Scientist: The target is a cupredoxin domain-containing protein from an Alphaproteobacteria bacterium.

Target sequence: MNNWKACMMAAVAAAGVVSGAKGAEVAVDQKDLKFVPDVVTLKAGDSIRFTDTDRIAHDVTIDSPGGASEDKGMAEYNQHIVVKFDKAGAYQAHCRIHPQMHMTIMVRP

Starting minibinder: MSEEDARELRRLIRLLERRARRSPRYREPYEYLIRWMKSKAARGKDLRKVIDNGYLFLRQALKAEQ

Structure prediction before any mutation:
Amino acid sequence: MNNWKACMMAAVAAAGVVSGAKGAEVAVDQKDLKFVPDVVTLKAGDSIRFTDTDRIAHDVTIDSPGGASEDKGMAEYNQHIVVKFDKAGAYQAHCRIHPQMHMTIMVRP
Amino acid sequence: MSEEDARELRRLIRLLERRARRSPRYREPYEYLIRWMKSKAARGKDLRKVIDNGYLFLRQALKAEQ
Repeated sequence: MNNWKACMMAAVAAAGVVSGAKGAEVAVDQKDLKFVPDVVTLKAGDSIRFTDTDRIAHDVTIDSPGGASEDKGMAEYNQHIVVKFDKAGAYQAHCRIHPQMHMTIMVRP
Repeated sequence: MSEEDARELRRLIRLLERRARRSPRYREPYEYLIRWMKSKAARGKDLRKVIDNGYLFLRQALKAEQ
């Protein structure tokens, strides 16, 4: 007679997508000095909600395909910044105070 | 606004400024943080939280520069 064994708990993180009349909103965390996830694919008109889940403040700066760079500001713990992407292209996001923090954002038409 | 916190913030900013000059590879992150801290102080925001972020940044920067 086999005894039951303790099963490993699998934590399934559900990514929250908020959909309205326009675009979807994709969640990205600033966690452990990283963007999580650090690669996302969007459609033109979608947004990213960046949430600082680190105890340290983090910046969101968006680098556009044309070379423009726009500082969206600092988020502190539990604050968020929402960025909408209306034009297709390959974007980067990075933190100005933690240079190792960067991600790729692919926006499709 | 606490005078103790203001003095501590000024000391921390001077330390970060000195580190920016000694760390040319990482100077821009330091300078951005310093500007943010000064802006928060000028607006009378919670100086204790600003100071705590400065120390956390410094700890991370020291590790990265090894």

Every structure and binding change here is a computer prediction, with nothing measured in the lab.

The first step is N53->D in the binder's third helix, where N53 hydrogen-bonds to the backbone of target A57. Is the variant predicted to bind more strongly than its parent, the starting design?

Colleague: No, more weakly. The hydrogen bond goes, and D53 sits near target E76. Aspartate lacks asparagine's donor group and probably repels that glutamate. N53 stays.

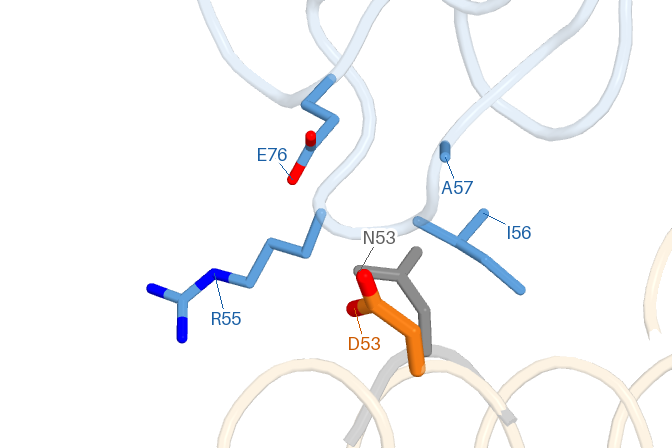
N53->D near target A57 and E76, with the old side chain gray, the new one orange and target residues blue. Dashes in these pictures mark polar contacts in a single prediction; the discussion ignores those that don't recur across predictions.

Scientist: Binder P29, in the second helix, rests against target I97 and P99. What would you expect from P29->W?

Colleague: Expect much weaker binding. The complex no longer has a reliable predicted arrangement. Tryptophan may be too bulky for a spot that fits proline's small ring.

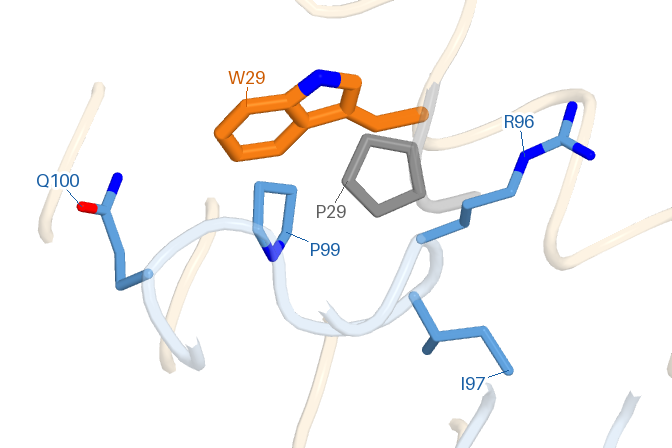
P29->W with target R96, I97 and P99.

Scientist: Binder L33, also in the second helix, touches target I97. Judge L33->M: does predicted binding drop?

Colleague: No, it climbs, and this variant becomes the parent. M33 touches the same isoleucine, so the contacts alone don't explain the gain. Perhaps a flexible, unbranched hydrophobic chain fits better there.

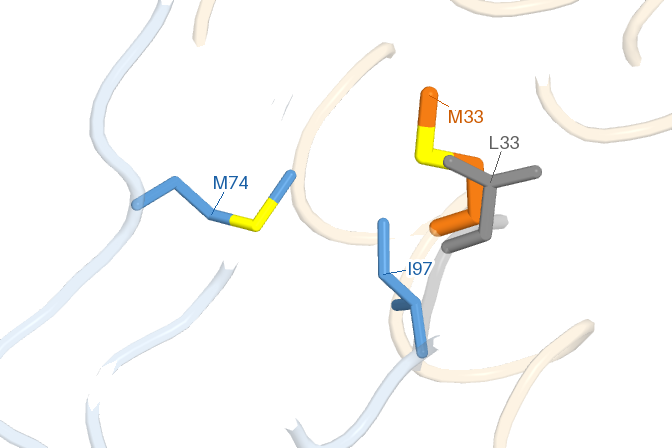
L33->M with target M74 and I97.

Scientist: Binder Y32 hydrogen-bonds to target D59 and D71 and lies against D71, M74, R96 and I97. Does Y32->F impair modelled binding?

Colleague: Yes, it does. The ring keeps those neighbours, but without the hydroxyl it cannot hydrogen-bond to the aspartates. That polar tip seems to matter, so tyrosine stays.

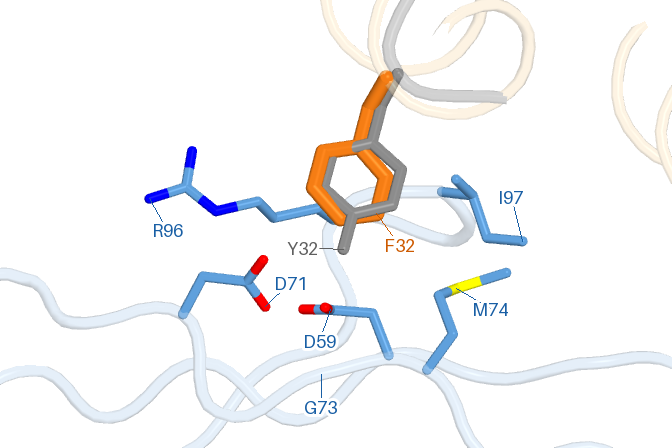
Y32->F with target D59, D71, M74, R96 and I97.

Scientist: Any predicted benefit from M33->E, where the binder's methionine meets target I97?

Colleague: None. It's a serious liability, and the model cannot place the binder with confidence. Burying a charge against isoleucine is probably costly, whereas both leucine and methionine offer a nonpolar surface.

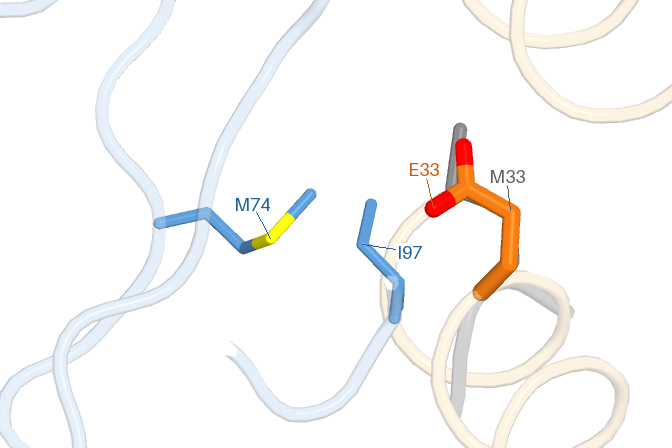
M33->E, overlaid on the parent's pose, with target M74 and I97.

Scientist: W36, in the binder's second helix, covers target A57, M74 and E76. Is W36->I a stronger binder in the prediction?

Colleague: No, far weaker, with no dependable docking. Isoleucine is hydrophobic too, but probably too small to replace the broad indole ring.

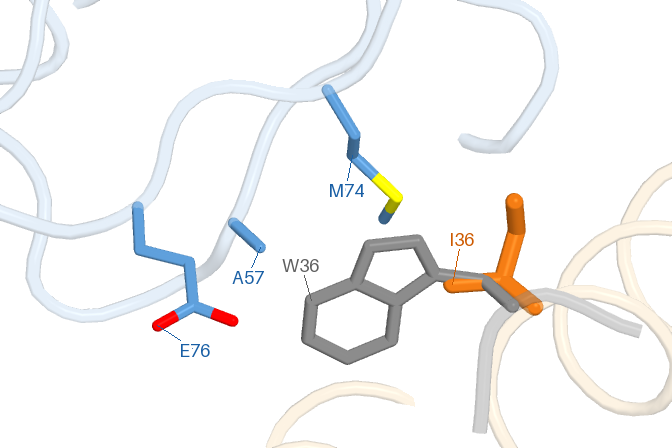
W36->I with target A57, M74 and E76.

Scientist: What would you expect from W36->E, at that same spot over target A57, M74 and E76?

Colleague: Expect much weaker binding, again without a trustworthy pose. Glutamate gives up the ring and would likely bring negative charge close to target E76. Tryptophan stays.

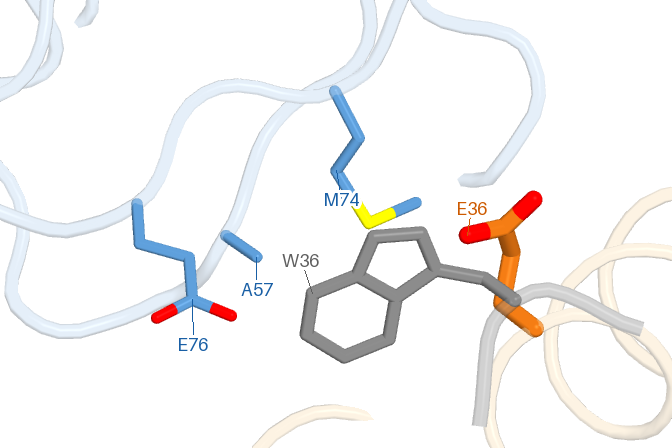
W36->E with target A57, M74 and E76.

Scientist: F57, in the binder's third helix, leans on target I97. Judge F57->L: does computed binding drop?

Colleague: Yes, sharply. Leucine only grazes target I97 and H98, and a new hydrogen bond from binder Q60 to H98 doesn't compensate. Phenylalanine's larger ring probably fills this space better.

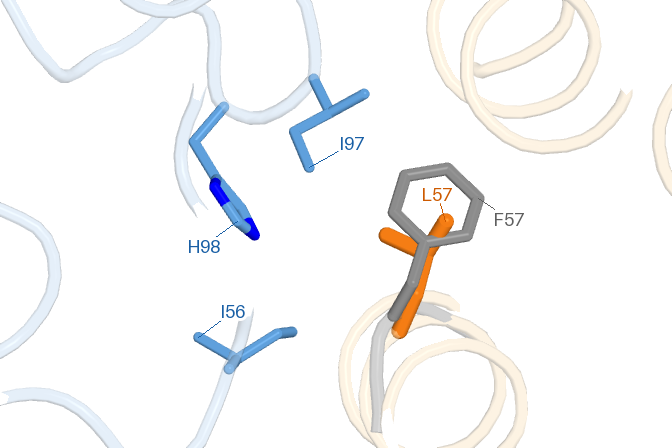
F57->L with target I56, I97 and H98.

Scientist: Now Y32->M/L56->Y/Q60->E. Binder Y32 bonds to target D59 and D71, binder L56 touches target I56, and binder Q60 touches target L33 and H98. Does the set impair predicted binding?

Colleague: Yes, severely. M32 keeps much of the packing but loses the hydrogen bonds. Y56 still meets target I56, as binder N53 now does, while E60 keeps target L33 and loses H98. The missing hydroxyl is a plausible contributor, given Y32->F, but the changes can't be separated.

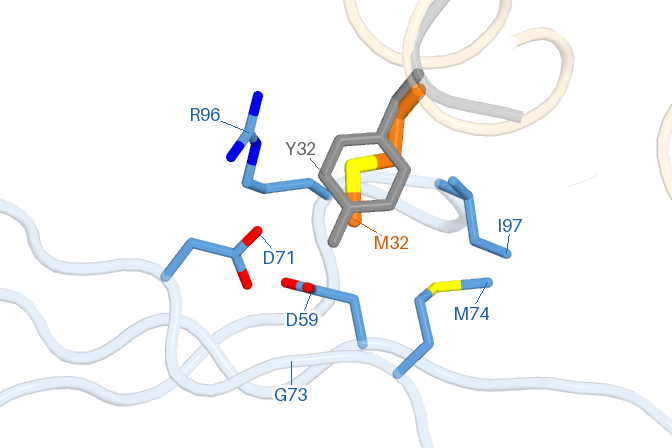
Y32->M with target D59, D71, M74, R96 and I97.

Scientist: Any computed benefit from N53->I, replacing the binder residue that bonds to the backbone of target A57?

Colleague: None, it's a major liability. I53 lies against target E76, and its side chain cannot hydrogen-bond. Binder M33 picks up target M74 and binder K49 pairs with E76, but binder L56 loses target I56. As with aspartate, losing the backbone bond seems costly.

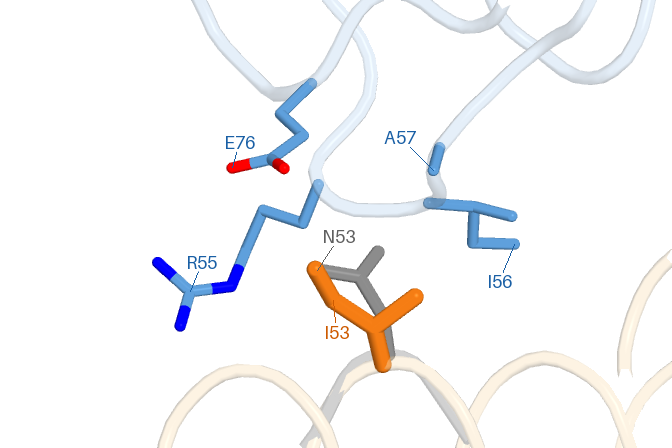
N53->I with target R55, I56, A57 and E76.

Scientist: Take Y26->V/E28->L/K40->R in the binder's second helix. Y26 touches target P99, while E28 and K40 form salt bridges with target R96 and E76, respectively. Is this predicted to bind more strongly than the parent?

Colleague: No, more weakly. R40 preserves the bridge to E76, but neither V26 nor L28 stays in touch with the target. Those lost contacts may explain it, though no single change is isolated.

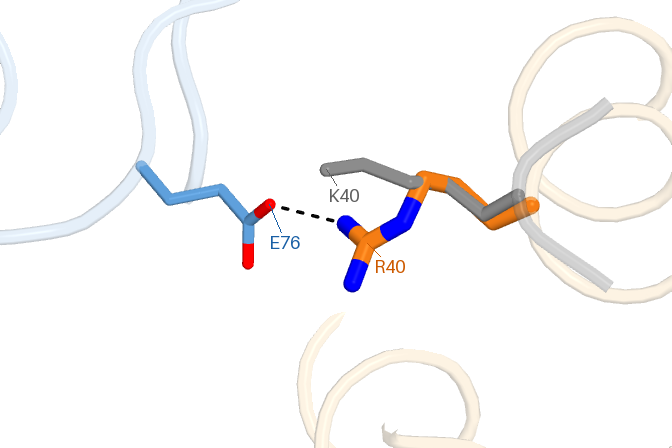
K40->R with target E76.

Scientist: What would you expect from Y26->L/E28->D/Y32->Q? In the parent, those binder residues respectively touch target P99, pair with R96, and bond to D59 and D71.

Colleague: Expect far weaker binding, and an uncertain pose. Aspartate keeps the charge but shortens the reach, and glutamine is polar but lacks tyrosine's ring. Any of these changes could contribute.

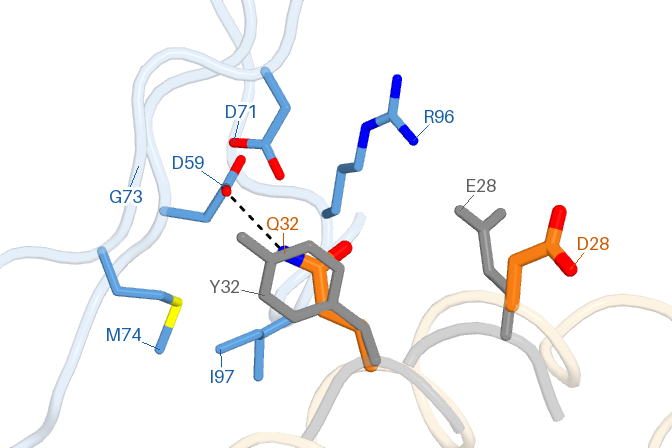
Y32->Q and E28->D with target D59, D71, M74, R96 and I97.

Scientist: Binder P29 sits against target I97 and P99, binder K49 just brushes target E76, and binder N53 bonds to target A57's backbone. Judge P29->V/K49->N/N53->L: does modelled binding drop?

Colleague: Yes, steeply, and no convincing complex emerges. Leucine can't supply asparagine's hydrogen bond, which fits the earlier results at 53, but the other changes may share the blame.

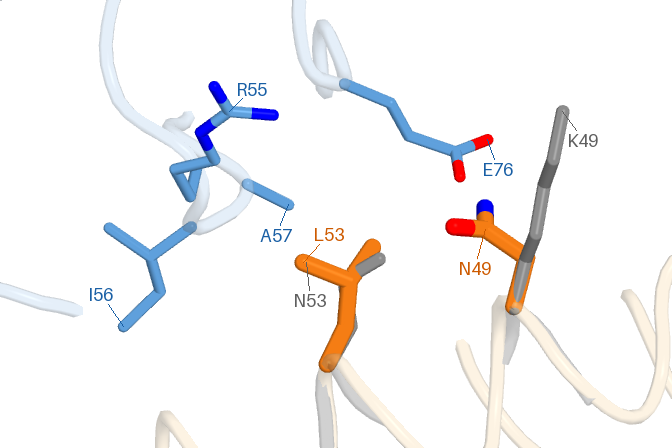
N53->L and K49->N, overlaid on the parent's pose, with target R55, I56, A57 and E76.

Scientist: Does P29->D impair predicted binding, where the binder's proline meets target I97 and P99?

Colleague: Yes, greatly, and the binder's placement becomes unreliable. Aspartate is small, so bulk can't be the whole story at 29. This nonpolar patch probably suits proline's particular shape and lack of charge.

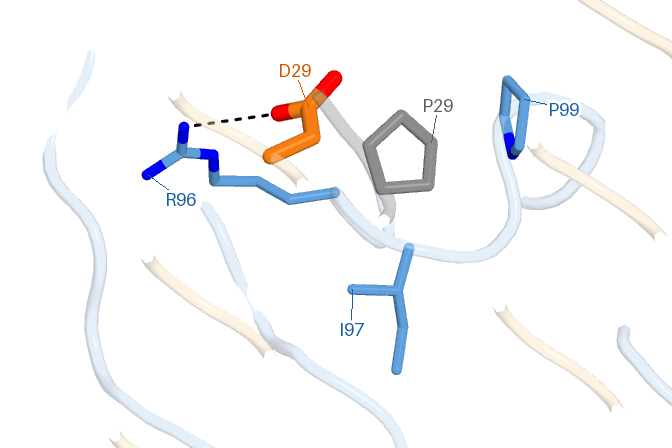
P29->D with target R96, I97 and P99.

Scientist: Any modelled benefit from W36->H, swapping the binder ring that spans target A57, M74 and E76?

Colleague: None, it's a large liability. Histidine holds on to only M74. Binder K49 gains a salt bridge to target E76, but binder N53 loses its bond to A57. With isoleucine and glutamate also faring badly, tryptophan's full breadth seems important.

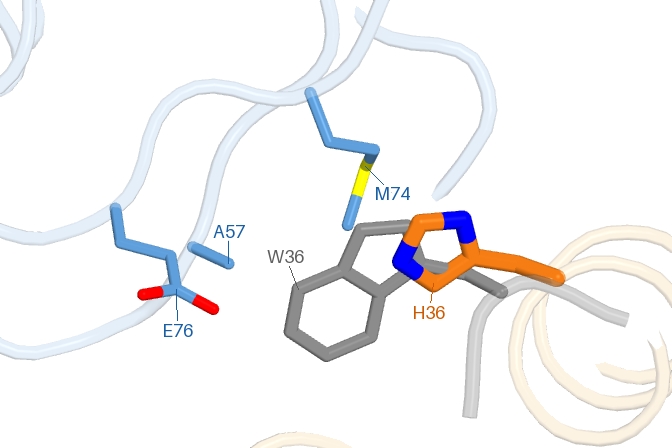
W36->H with target A57, M74 and E76.

Scientist: Consider E28->W/N53->W/F57->V. Binder E28 pairs with target R96, binder N53 bonds to target A57, and binder F57 touches target I97. Is this a stronger predicted binder?

Colleague: No, much weaker, and the model finds no pose it trusts. The set removes an acidic partner, a small polar amide and an aromatic ring at once, so the loss can't be assigned to one.

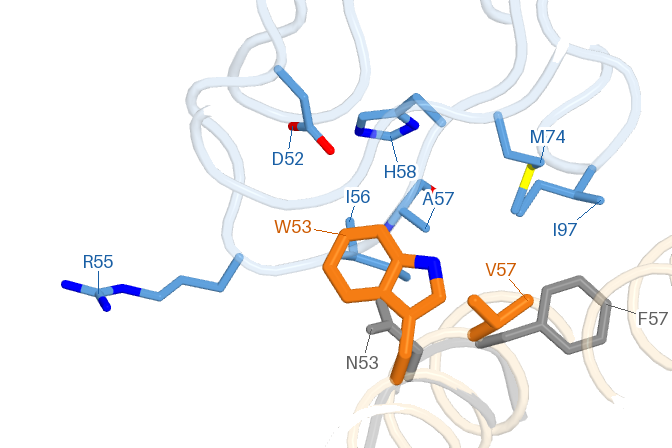
N53->W and F57->V, overlaid on the parent's pose, with target I56, A57, M74 and I97.

Scientist: What would you expect from Y26->M/K49->S/L56->K? Binder Y26 touches target P99, binder K49 grazes target E76, and binder L56 meets target I56.

Colleague: Expect stronger binding, and this becomes the parent. M26 keeps the P99 contact, while S49 hydrogen-bonds to E76, as binder N53 now does too. K56 lies along target R55 and I56 and bonds to R55's backbone. Lysine's long stem can pack while its tip donates a hydrogen bond. The added polar contacts plausibly help, but the credit belongs to the set.

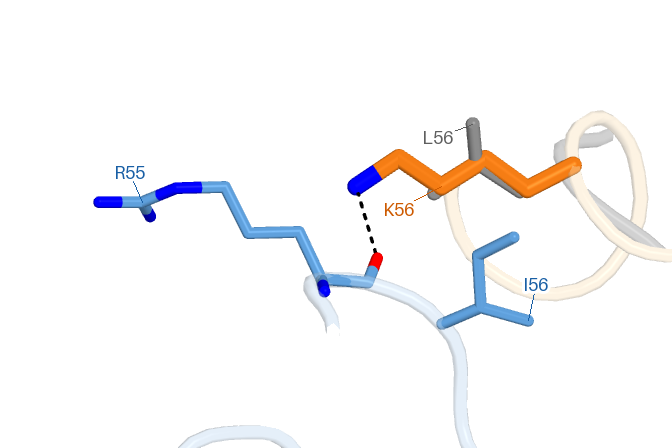
L56->K with target R55 and I56.

Scientist: Binder K56 now engages target R55 and I56, binder F57 touches target I97, and binder Q60 touches target L33. Judge K56->N/F57->L/Q60->E: does predicted binding drop?

Colleague: Yes, by a lot. N56 hardly reaches R55 and I56, L57 meets target A57 and I97, and E60 shifts to target I56. Binder Y32 gains packing against target D59, but binder S49 loses its bond to E76, and binder N53 its bond to A57. F57->L was harmful alone, so it probably contributes here. The parent stands.

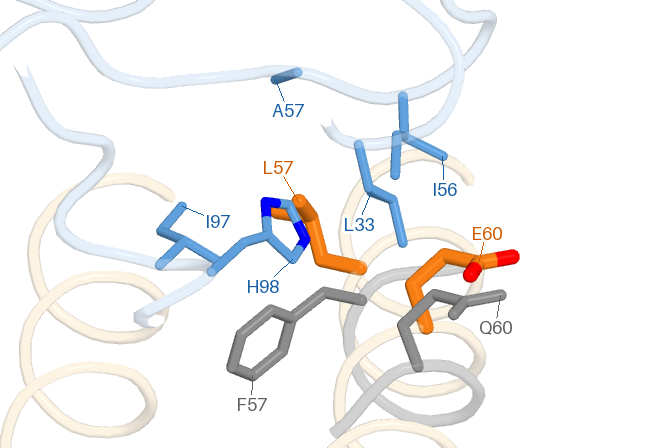
F57->L and Q60->E with target L33, I56, A57, I97 and H98.

Scientist: Which design comes out best overall?

Colleague: The one carrying Y26->M/L33->M/K49->S/L56->K. It is predicted to bind far better than the start, with a confidently modelled interface.

Its sequence is: MSEEDARELRRLIRLLERRARRSPRMREPYEYMIRWMKSKAARGKDLRSVIDNGYKFLRQALKAEQ

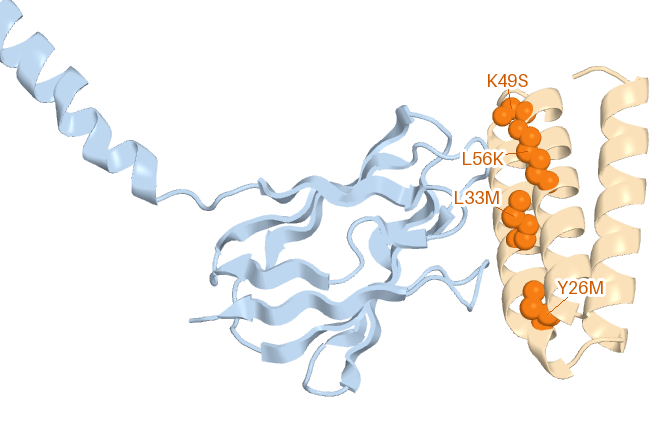
The whole final complex, with the target pale blue, the binder pale orange and side chains that differ from the start as orange spheres.

Scientist: So what does this target want from a binder?

Colleague: The predictions favor nonpolar cover for target I97, from binder P29, M33 and F57, with P29 and M26 against target P99. They favor a broad tryptophan at binder 36 over target M74 and E76, a tyrosine at 32 whose hydroxyl reaches target D59 and D71, and an asparagine at 53 bonding to target A57's backbone.

Around these, the best design pairs binder E28 with target R96, offers K40 and S49 to target E76, and reaches target R55's backbone with K56, while Q60 touches target L33. These preferences are less certain, since those positions only changed in combinations.

The predictions argue against acidic residues at binder 29, 33, 36 and 53, bulk at 29, and smaller side chains at 36 and 57. They also disfavor giving up the hydrogen bonding at 32 or 53 for purely hydrophobic contact.